# Nanobody substitutions against a Fusobacteriaceae nucleotidyltransferase domain-containing protein

The target was a nucleotidyltransferase domain-containing protein from Fusobacteriaceae.

Target sequence: MFGLEKRSEEELRAILILHGVEKAVIFGSRGSKKYKKTSDIDIAVFGDFTSTEINLMRWDIEESRIIYFVDLVHFEKVTDEEFKKSILEGKEFKIY

Starting nanobody, numbered sequentially: EVQLVESGGGLVQAGGSLRLSCVASGITISGDVLAWYRQPPGNERDWVATIYRDKSTSADSVKGRFTVSRDNAKNTLYLQMNSLEPEDTATYYCWDSWNDIWGQGTLVTVSS

A model of the two together, with the target as the first chain:
């Protein structure tokens, strides 16, 4: 999301770096499952990660001081083609 | 009052080394995400390196030459800078993510 509070953006970036993420995309959830949007940030991470590694990222984000509700998605586990398209149309979240 | 104070900057010849220190007062930094940034003259502030717990990473431009570390007993963040190049000339800042506090910076000038 553009206009993120700088401290939260930098903390999110650091958490992803420390978990070995090299590519991430911020996307809007409105292009996929349309039941509800309950998060402030929707972010997809790309790469060969286990479910445990993804859950550890979620845990660190939840225990952080990031002020937004973050929905973290593992792109390689997404099966819905429309959802994949919405992620791929998102904005690159520069990891460094 | 919470402060971060950088030191160790100076003038060095290309190929040389410097060690920067960032001492925190008024807070304990041991659990925080800490980073070094640099601002070259007339340019924007660029990320250099990040450390959290026992993991760290650095920008591609400095990878293999710069090492970030922390001494929790001294409440201090370090940046070891080796094989310095003129392009490394900048004001170097430390940053604590938890407190969102920056130091005032320390100038590093690398001469040809």
């Amino acid at each position: 999301m553009f206009g993120l509070e700088k401290r939260s953006e930098e903390e999110l970036r650091a958490i992803l770096i420390l978990h070995g993420v090299e590519k991430a995309v911020i996307f809007g959830s409105r292009g996929s499952k349309k039941y509800k949007k309950t998060s402030d940030i929707d972010i997809a991470v790309f790469g060969d990660f286990t479910s445990t590694e993804i859950n550890l990222m979620r845990w660190d984000i939840e225990e952080s001081r990031i002020i937004y509700f973050v929905d973290l998605v593992h792109f390689e586990k997404v099966t819905d083609e429309e959802f994949k398209k919405s992620i791929l149309e998102g904005k690159e979240f520069k990891i460094y | 009052e919470v402060q971060l104070v950088e030191s160790g900057g100076g003038l060095v010849q290309a190929g040389g080394s410097l060690r920067l220190s960032c001492v925190a007062s008024g807070i304990t930094i041991s659990g925080d995400v800490l980073a070094w940034y640099r601002q070259p003259p007339g340019n924007e502030r660029d990320w250099v390196a990040t450390i959290y717990r026992d993991k760290s990473t650095s920008a591609d431009s400095v990878k293999g030459r710069f090492t970030v570390s922390r001494d929790n007993a001294k409440n201090t963040l370090y940046l070891q800078m080796n094989s310095l190049e003129p392009e490394d000339t900048a004001t170097y800042y430390c940053w604590d993510s938890w407190n969102d506090i920056w130091g005032q910076g320390t100038l590093v000038t690398v001469s040809s």

All structures and outcomes were computed rather than measured, each design being scored at its predicted binding interface.

## 1. Positions 50, 56 and 97

The first variant placed valine at Thr50 and tyrosine at Ser56 in CDR2, and arginine at Ser97 in CDR3. The original residues only grazed the target: Thr50 at Ala14, Ser56 at Leu18, and Ser97 at Arg7 and Glu11.

It was inferior by the score to the starting nanobody, which remained the baseline. No reliable binding geometry emerged, so contacts could not explain the decline.

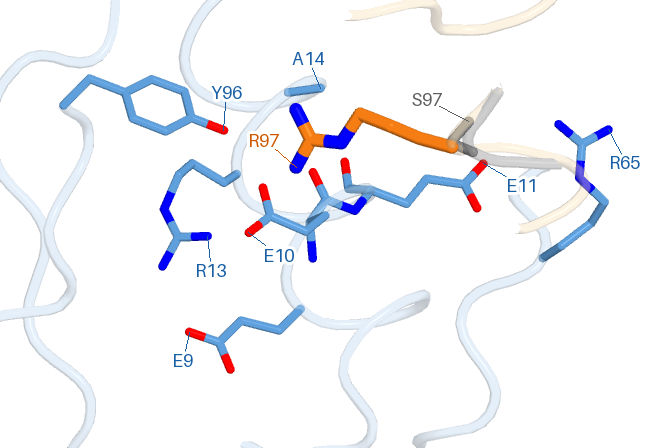
Arginine in place of Ser97, overlaid on the baseline pose near target Glu10 and Glu11, with the old side chain gray, the new one orange and target residues blue. The close-ups each come from a single predicted structure, whose polar contacts are dashed; the description keeps to bonds found in a majority of the models.

## 2. Position 52

Phenylalanine was introduced in place of Tyr52, a CDR2 residue resting against target Leu18.

This substitution was expected to enhance affinity and entered the baseline. Phe52 kept the Leu18 contact and also reached target Asp60 and Ser64. Elsewhere, Val33 met target Ile15 and Ser97 hydrogen-bonded to target Glu11, although Asp32 approached that like-charged glutamate and Trp98 lost its backbone hydrogen bond to target Arg7. Removing the hydroxyl may have let the ring, and the surrounding loops, settle more favorably.

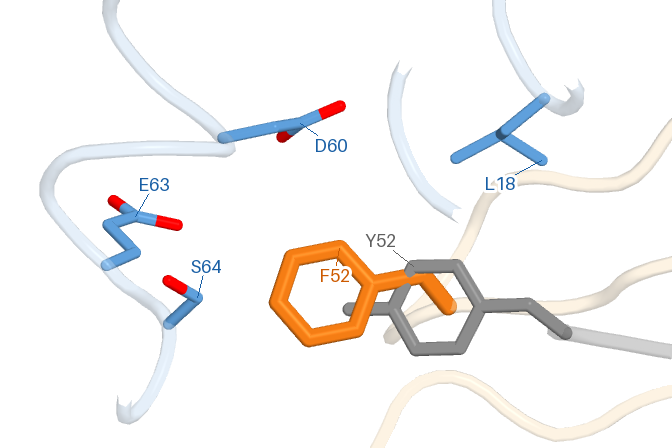
Phenylalanine in place of Tyr52, with target Leu18, Asp60 and Ser64.

## 3. Positions 33, 55 and 95

Isoleucine replaced Val33 in CDR1, methionine replaced Lys55 in CDR2, and valine replaced Trp95 in CDR3. On the target, Val33 had touched Glu11, Ala14 and Ile15, Lys55 had formed a salt bridge with Asp60, and Trp95 had covered Glu10 and Ala14.

The variant was expected to be a far weaker binder and was discarded. It could not be positioned with confidence, leaving crowding, lost charge and lost aromatic surface as possible causes.

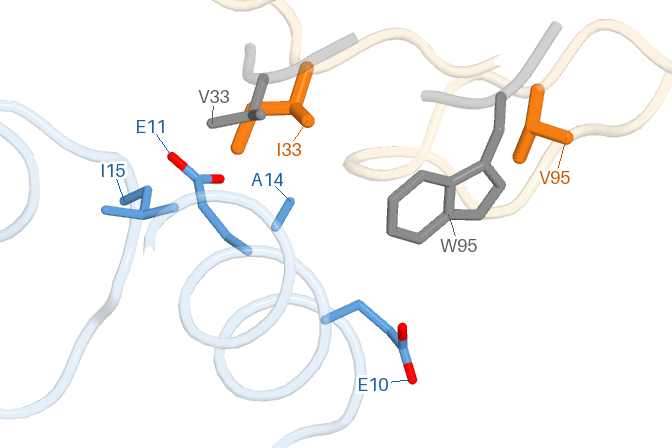
Isoleucine in place of Val33 and valine in place of Trp95, with target Glu10, Glu11, Ala14 and Ile15.

## 4. Position 33

Isoleucine in place of Val33 was next tested alone, where valine lay against target Glu11, Ala14 and Ile15.

The result was far inferior by the score, again without a dependable pose. One added methylene therefore sufficed for a large loss, suggesting little spare room against this helix.

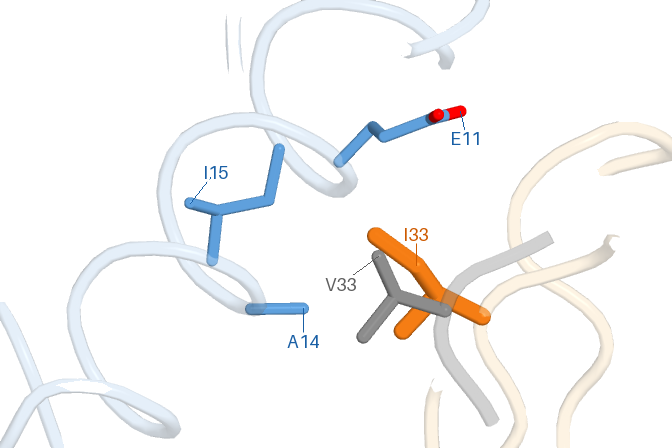
Isoleucine in place of Val33, with target Glu11, Ala14 and Ile15.

## 5. Position 97

Asparagine took the place of Ser97, which had touched and hydrogen-bonded to target Glu11.

The substitution was expected to reduce affinity sharply, so serine stayed. No convincing complex was predicted. The larger polar amide may have fitted poorly, but no contacts were available to support this.

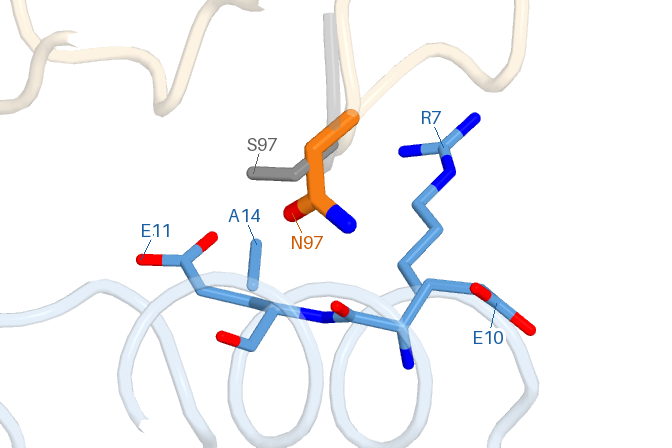
Asparagine in place of Ser97, with target Arg7, Glu10 and Glu11.

## 6. Positions 51, 57 and 98

This variant carried tryptophan in place of Ile51, methionine in place of Thr57 and aspartate in place of Trp98. In CDR2, Ile51 had brushed target Leu18 and Thr57 had leaned on it. In CDR3, Trp98 had spanned target Arg7, Ser8, Glu11 and Arg65, with a backbone hydrogen bond to Glu11.

It scored as inferior to the baseline. The binder shifted, leaving Trp51 without a stable partner and Met57 against target Ala14, Ile17 and Leu18. Asp98 made a salt bridge with target Arg65 and a backbone hydrogen bond to Arg7. However, Val33 left target Ala14 and Ile15, and Thr50 left Leu18, losses that perhaps outweighed the gains.

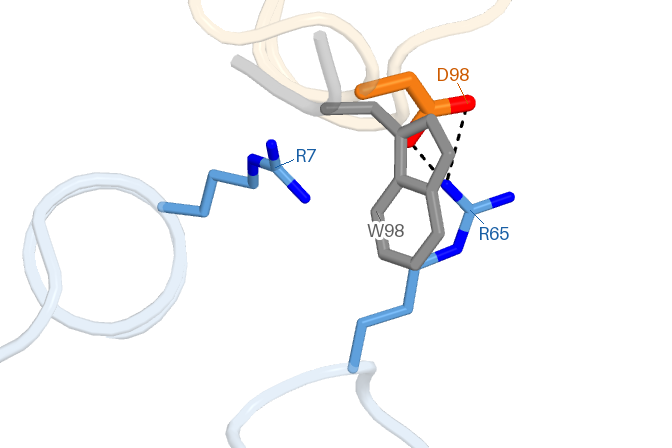
Aspartate in place of Trp98, with target Arg7 and Arg65 and the baseline binder overlaid on the new pose.

## 7. Positions 50, 97 and 98

Phenylalanine replaced Thr50, isoleucine replaced Ser97 and glycine replaced Trp98. On the target, Thr50 had contacted Leu18, Ser97 had hydrogen-bonded to Glu11, and Trp98 had covered Arg7, Ser8, Glu11 and Arg65.

The variant was expected to be a far stronger binder and became the baseline. Phe50 lay across target Ala14, Ile17, Leu18 and Tyr96, a largely nonpolar patch suited to a phenyl ring. Ile97 met target Arg7, Glu10 and Glu11, probably along their aliphatic portions, and Gly98 made a backbone hydrogen bond to Arg7. Framework Tyr37 gained a hydrogen bond to target Glu10, and Arg53 a salt bridge with target Asp60. Greater hydrophobic burial plausibly helped, although this variant could not apportion credit.

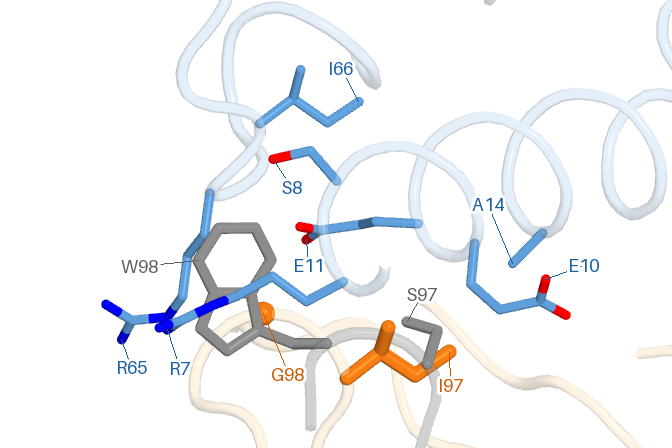
Glycine in place of Trp98 and isoleucine in place of Ser97, with target Arg7, Glu10, Glu11 and Arg65.

## 8. Positions 50, 52 and 97

Leucine stood in place of Phe50, glycine in place of Phe52 and valine in place of Ile97. Phe50 had occupied the nonpolar patch, Phe52 had touched target Ile15 and Asp60, and Ile97 had met target Arg7, Glu10 and Glu11.

These substitutions were expected to reduce affinity greatly. On the target, Leu50 reached only Ala14 and Ile17, Gly52 skimmed Leu18, and Val97 contacted Glu11 and Ala14. Val33 also lost its packing and Tyr37 its hydrogen bond. Shrinking these side chains together probably left the interface underfilled.

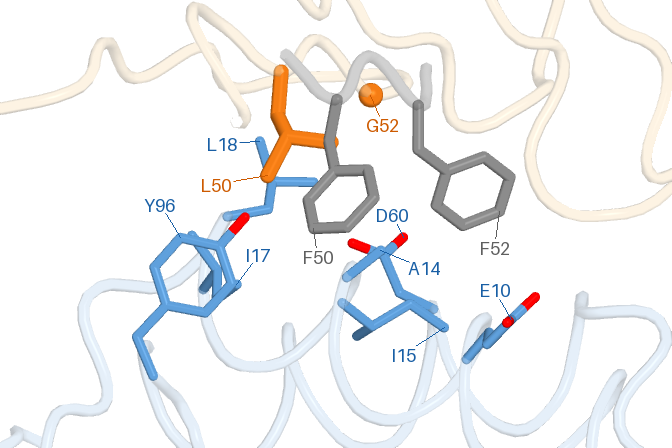
Leucine in place of Phe50 and glycine in place of Phe52, with target Ala14, Ile15, Ile17 and Leu18.

## 9. Positions 32, 52 and 53

Asparagine replaced Asp32 in CDR1, while aspartate replaced Phe52 and lysine replaced Arg53 in CDR2. Asp32 and Arg53 had formed salt bridges with target Arg65 and Asp60, respectively, and Phe52 had rested on target Ile15 and Asp60.

A weaker binder was predicted, and the baseline stood. Lys53 preserved its salt bridge, but Asn32 found no lasting contact, and Asp52 brought negative charge beside target Asp60. Repulsion, lost packing and the missing Arg65 pairing were all plausible contributors.

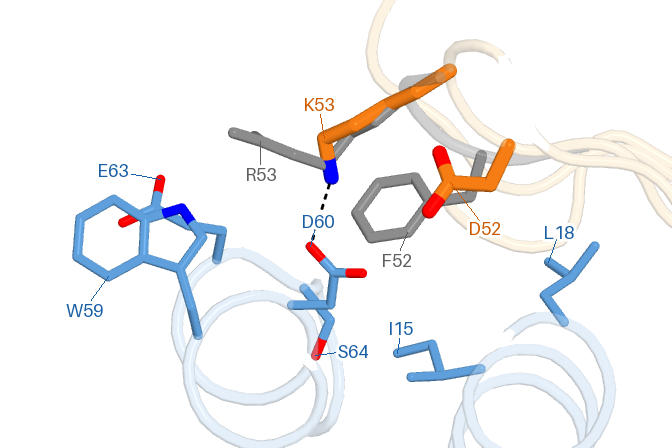
Aspartate in place of Phe52 and lysine in place of Arg53, with target Ile15, Asp60 and Glu63.

## 10. Positions 50, 53 and 55

Isoleucine was put in place of both Phe50 and Arg53, and valine in place of Lys55. Phe50 had covered the nonpolar patch, Arg53 had paired with target Asp60, and Lys55 had lain along target Leu18 and His19.

The combination was far inferior by the score. Ile50 missed target Tyr96, Ile53 could form no salt bridge, and Val55 kept only target Leu18. Both Ile97 and Gly98 disengaged from target Arg7. The branched replacements apparently lacked the necessary reach or charge.

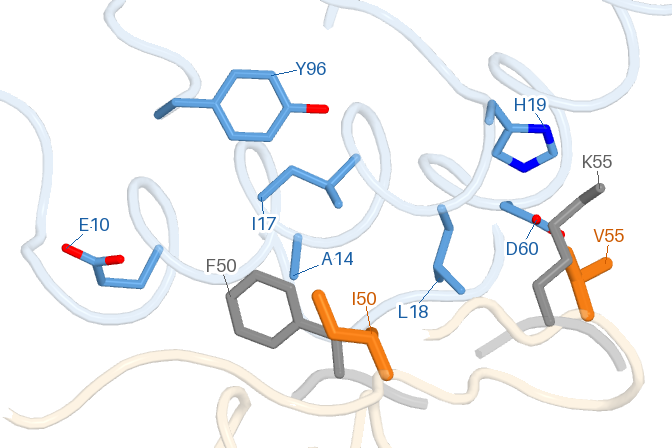
Isoleucine in place of Phe50 and valine in place of Lys55, with target Leu18, His19 and Tyr96.

## 11. Positions 53, 55 and 57

Lysine replaced Arg53, arginine replaced Lys55 and alanine replaced Thr57. On the target, Arg53 had paired with Asp60, Lys55 had contacted Leu18 and His19, and Thr57 had touched Leu18.

The variant was superior by the score, and all three substitutions were carried forward. Lys53 lay against target Asp60 and Glu63 and formed salt bridges with both. Arg55 kept its predecessor's partners, while Ala57 only grazed target Ile17 and Leu18. Fuller engagement of the acidic pair was a likely explanation, though it was not isolated.

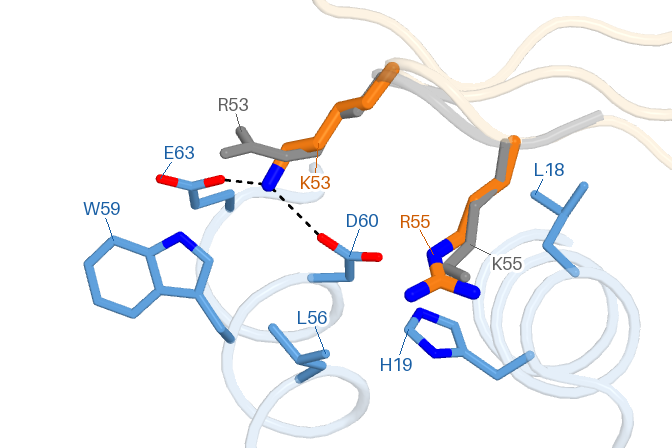
Lysine in place of Arg53 and arginine in place of Lys55, with target Leu18, His19, Asp60 and Glu63.

## 12. Positions 32, 50 and 95

This variant had glutamate in place of Asp32, tryptophan in place of Phe50 and histidine in place of Trp95. The outgoing residues had engaged target Arg65, the nonpolar patch and target Glu10, respectively.

It was expected to bind far more weakly. Glu32 retained the salt bridge, and Trp50 spread to target Glu10 and Arg13 while leaving Leu18. His95 had no persistent partner, and Ile97 and Gly98 lost target Arg7. The bulkier ring at 50, the smaller one at 95, or both may have unsettled CDR3.

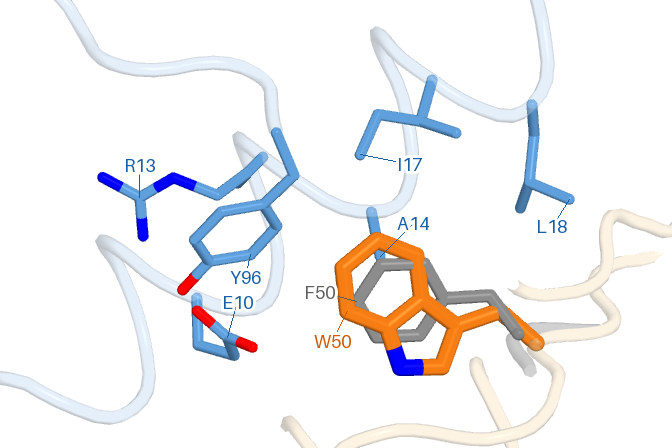
Tryptophan in place of Phe50, with target Glu10, Arg13, Ile17 and Tyr96.

## 13. Position 56

Glutamine was tested in place of Ser56, which made only glancing contact with target Leu18.

The score was essentially unchanged, and serine was retained. Gln56 stayed equally marginal, although neighboring Ala57 settled against Leu18. This position probably contributed little to the interface.

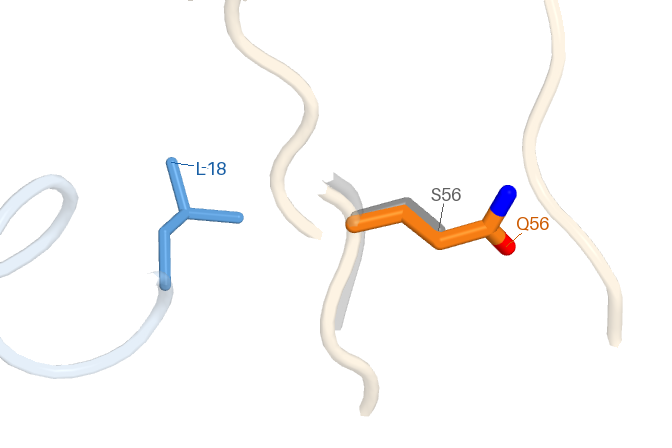
Glutamine in place of Ser56, with target Leu18.

## 14. Positions 50, 56 and 98

Tyrosine replaced Phe50 on the nonpolar patch, leucine replaced Ser56 near target Leu18, and asparagine replaced Gly98, whose backbone had hydrogen-bonded to target Arg7.

Together they were expected to reduce affinity. Tyr50 lacked the contact with target Tyr96, and Leu56 remained peripheral. Asn98 exchanged the Arg7 bond for one to target Glu11 and touched Arg65, while Phe52 and Lys53 lost some packing. The added hydroxyl or the loss of glycine's flexibility may have disturbed the fit.

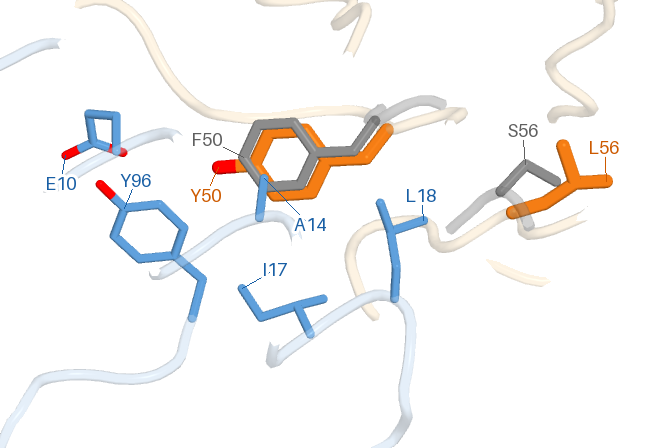
Tyrosine in place of Phe50 and leucine in place of Ser56, with target Ile17, Leu18 and Tyr96.

## 15. Position 50

The original threonine returned in place of Phe50, which had contacted target Ala14, Ile17, Leu18 and Tyr96.

The reversion was inferior by the score. Thr50 reached only Leu18, and contacts from Tyr37, Lys53 and Ile97 also diminished. This isolated a contribution from Phe50, whose ring probably both covered the patch and steadied the wider interface.

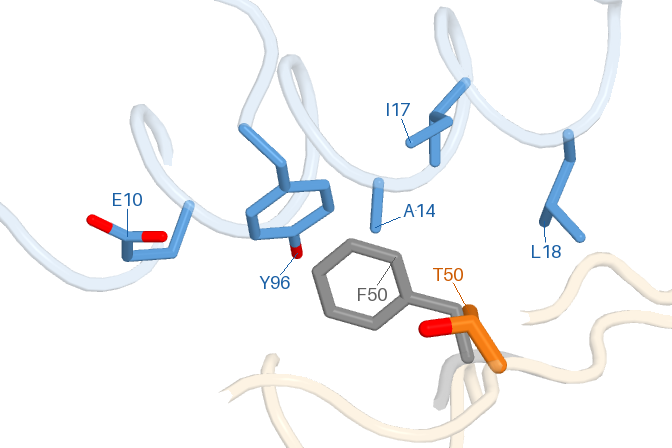
Threonine in place of Phe50, with target Ala14, Ile17, Leu18 and Tyr96.

## 16. Positions 52, 53 and 57

Tryptophan replaced Phe52, tyrosine replaced Lys53 and phenylalanine replaced Ala57. On the target, Phe52 had touched Ile15 and Asp60, Lys53 had bridged Asp60 and Glu63, and Ala57 had skimmed Ile17 and Leu18.

The variant was expected to be a much weaker binder. Trp52 added target Ser64 and Phe57 rested on target Ile17, but Tyr53 held no consistent contact. Arg55 also left target Leu18, and Asn99 lost its hydrogen bond to target Arg65. Extra aromatic surface seemingly could not compensate for the lost salt bridges.

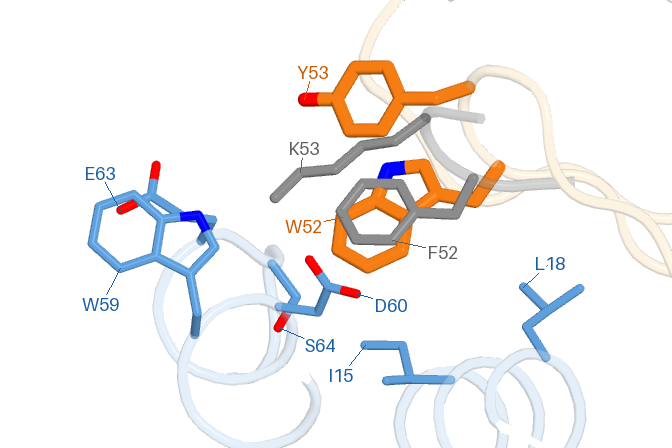
Tryptophan in place of Phe52 and tyrosine in place of Lys53, with target Ile15, Asp60, Glu63 and Ser64.

## The resulting design and the target's preferences

Variant 11 was the best design overall, far superior to the start by the score, with a confidently predicted interface. It accumulated Phe50, Phe52, Lys53, Arg55, Ala57, Ile97 and Gly98.

Final sequence: EVQLVESGGGLVQAGGSLRLSCVASGITISGDVLAWYRQPPGNERDWVAFIFKDRSASADSVKGRFTVSRDNAKNTLYLQMNSLEPEDTATYYCWDIGNDIWGQGTLVTVSS

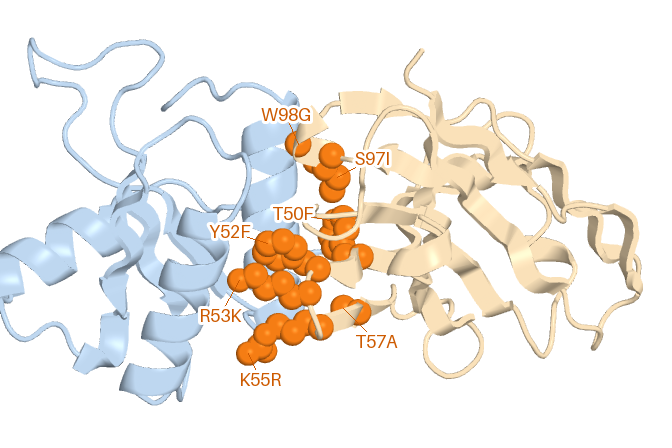
The final complex, with the target pale blue, the binder pale orange and side chains differing from the start as orange spheres.

The predictions favored phenylalanine at binder position 50, over target Ala14, Ile17, Leu18 and Tyr96, and at 52, against target Ile15 and Asp60. Single substitutions supported both choices, as well as valine over isoleucine at 33. Framework Trp47 extended the nonpolar contact, while Tyr37 and Trp95 engaged target Glu10.

Around this core, the favored design matched charges, with Lys53 facing target Asp60 and Glu63, and Asp32 facing target Arg65, which also hydrogen-bonded to Asn99. It placed a long side chain at 55 along target Leu18 and His19, and Ile97, Gly98 and Asp100 beside target Arg7. The individual benefit of these residues was not established.

The predictions argued against asparagine at 97 and against combinations that resized the ring at 50, removed the ring at 52, shrank Trp95, dropped the positive charge at 53 or set an acid beside target Asp60.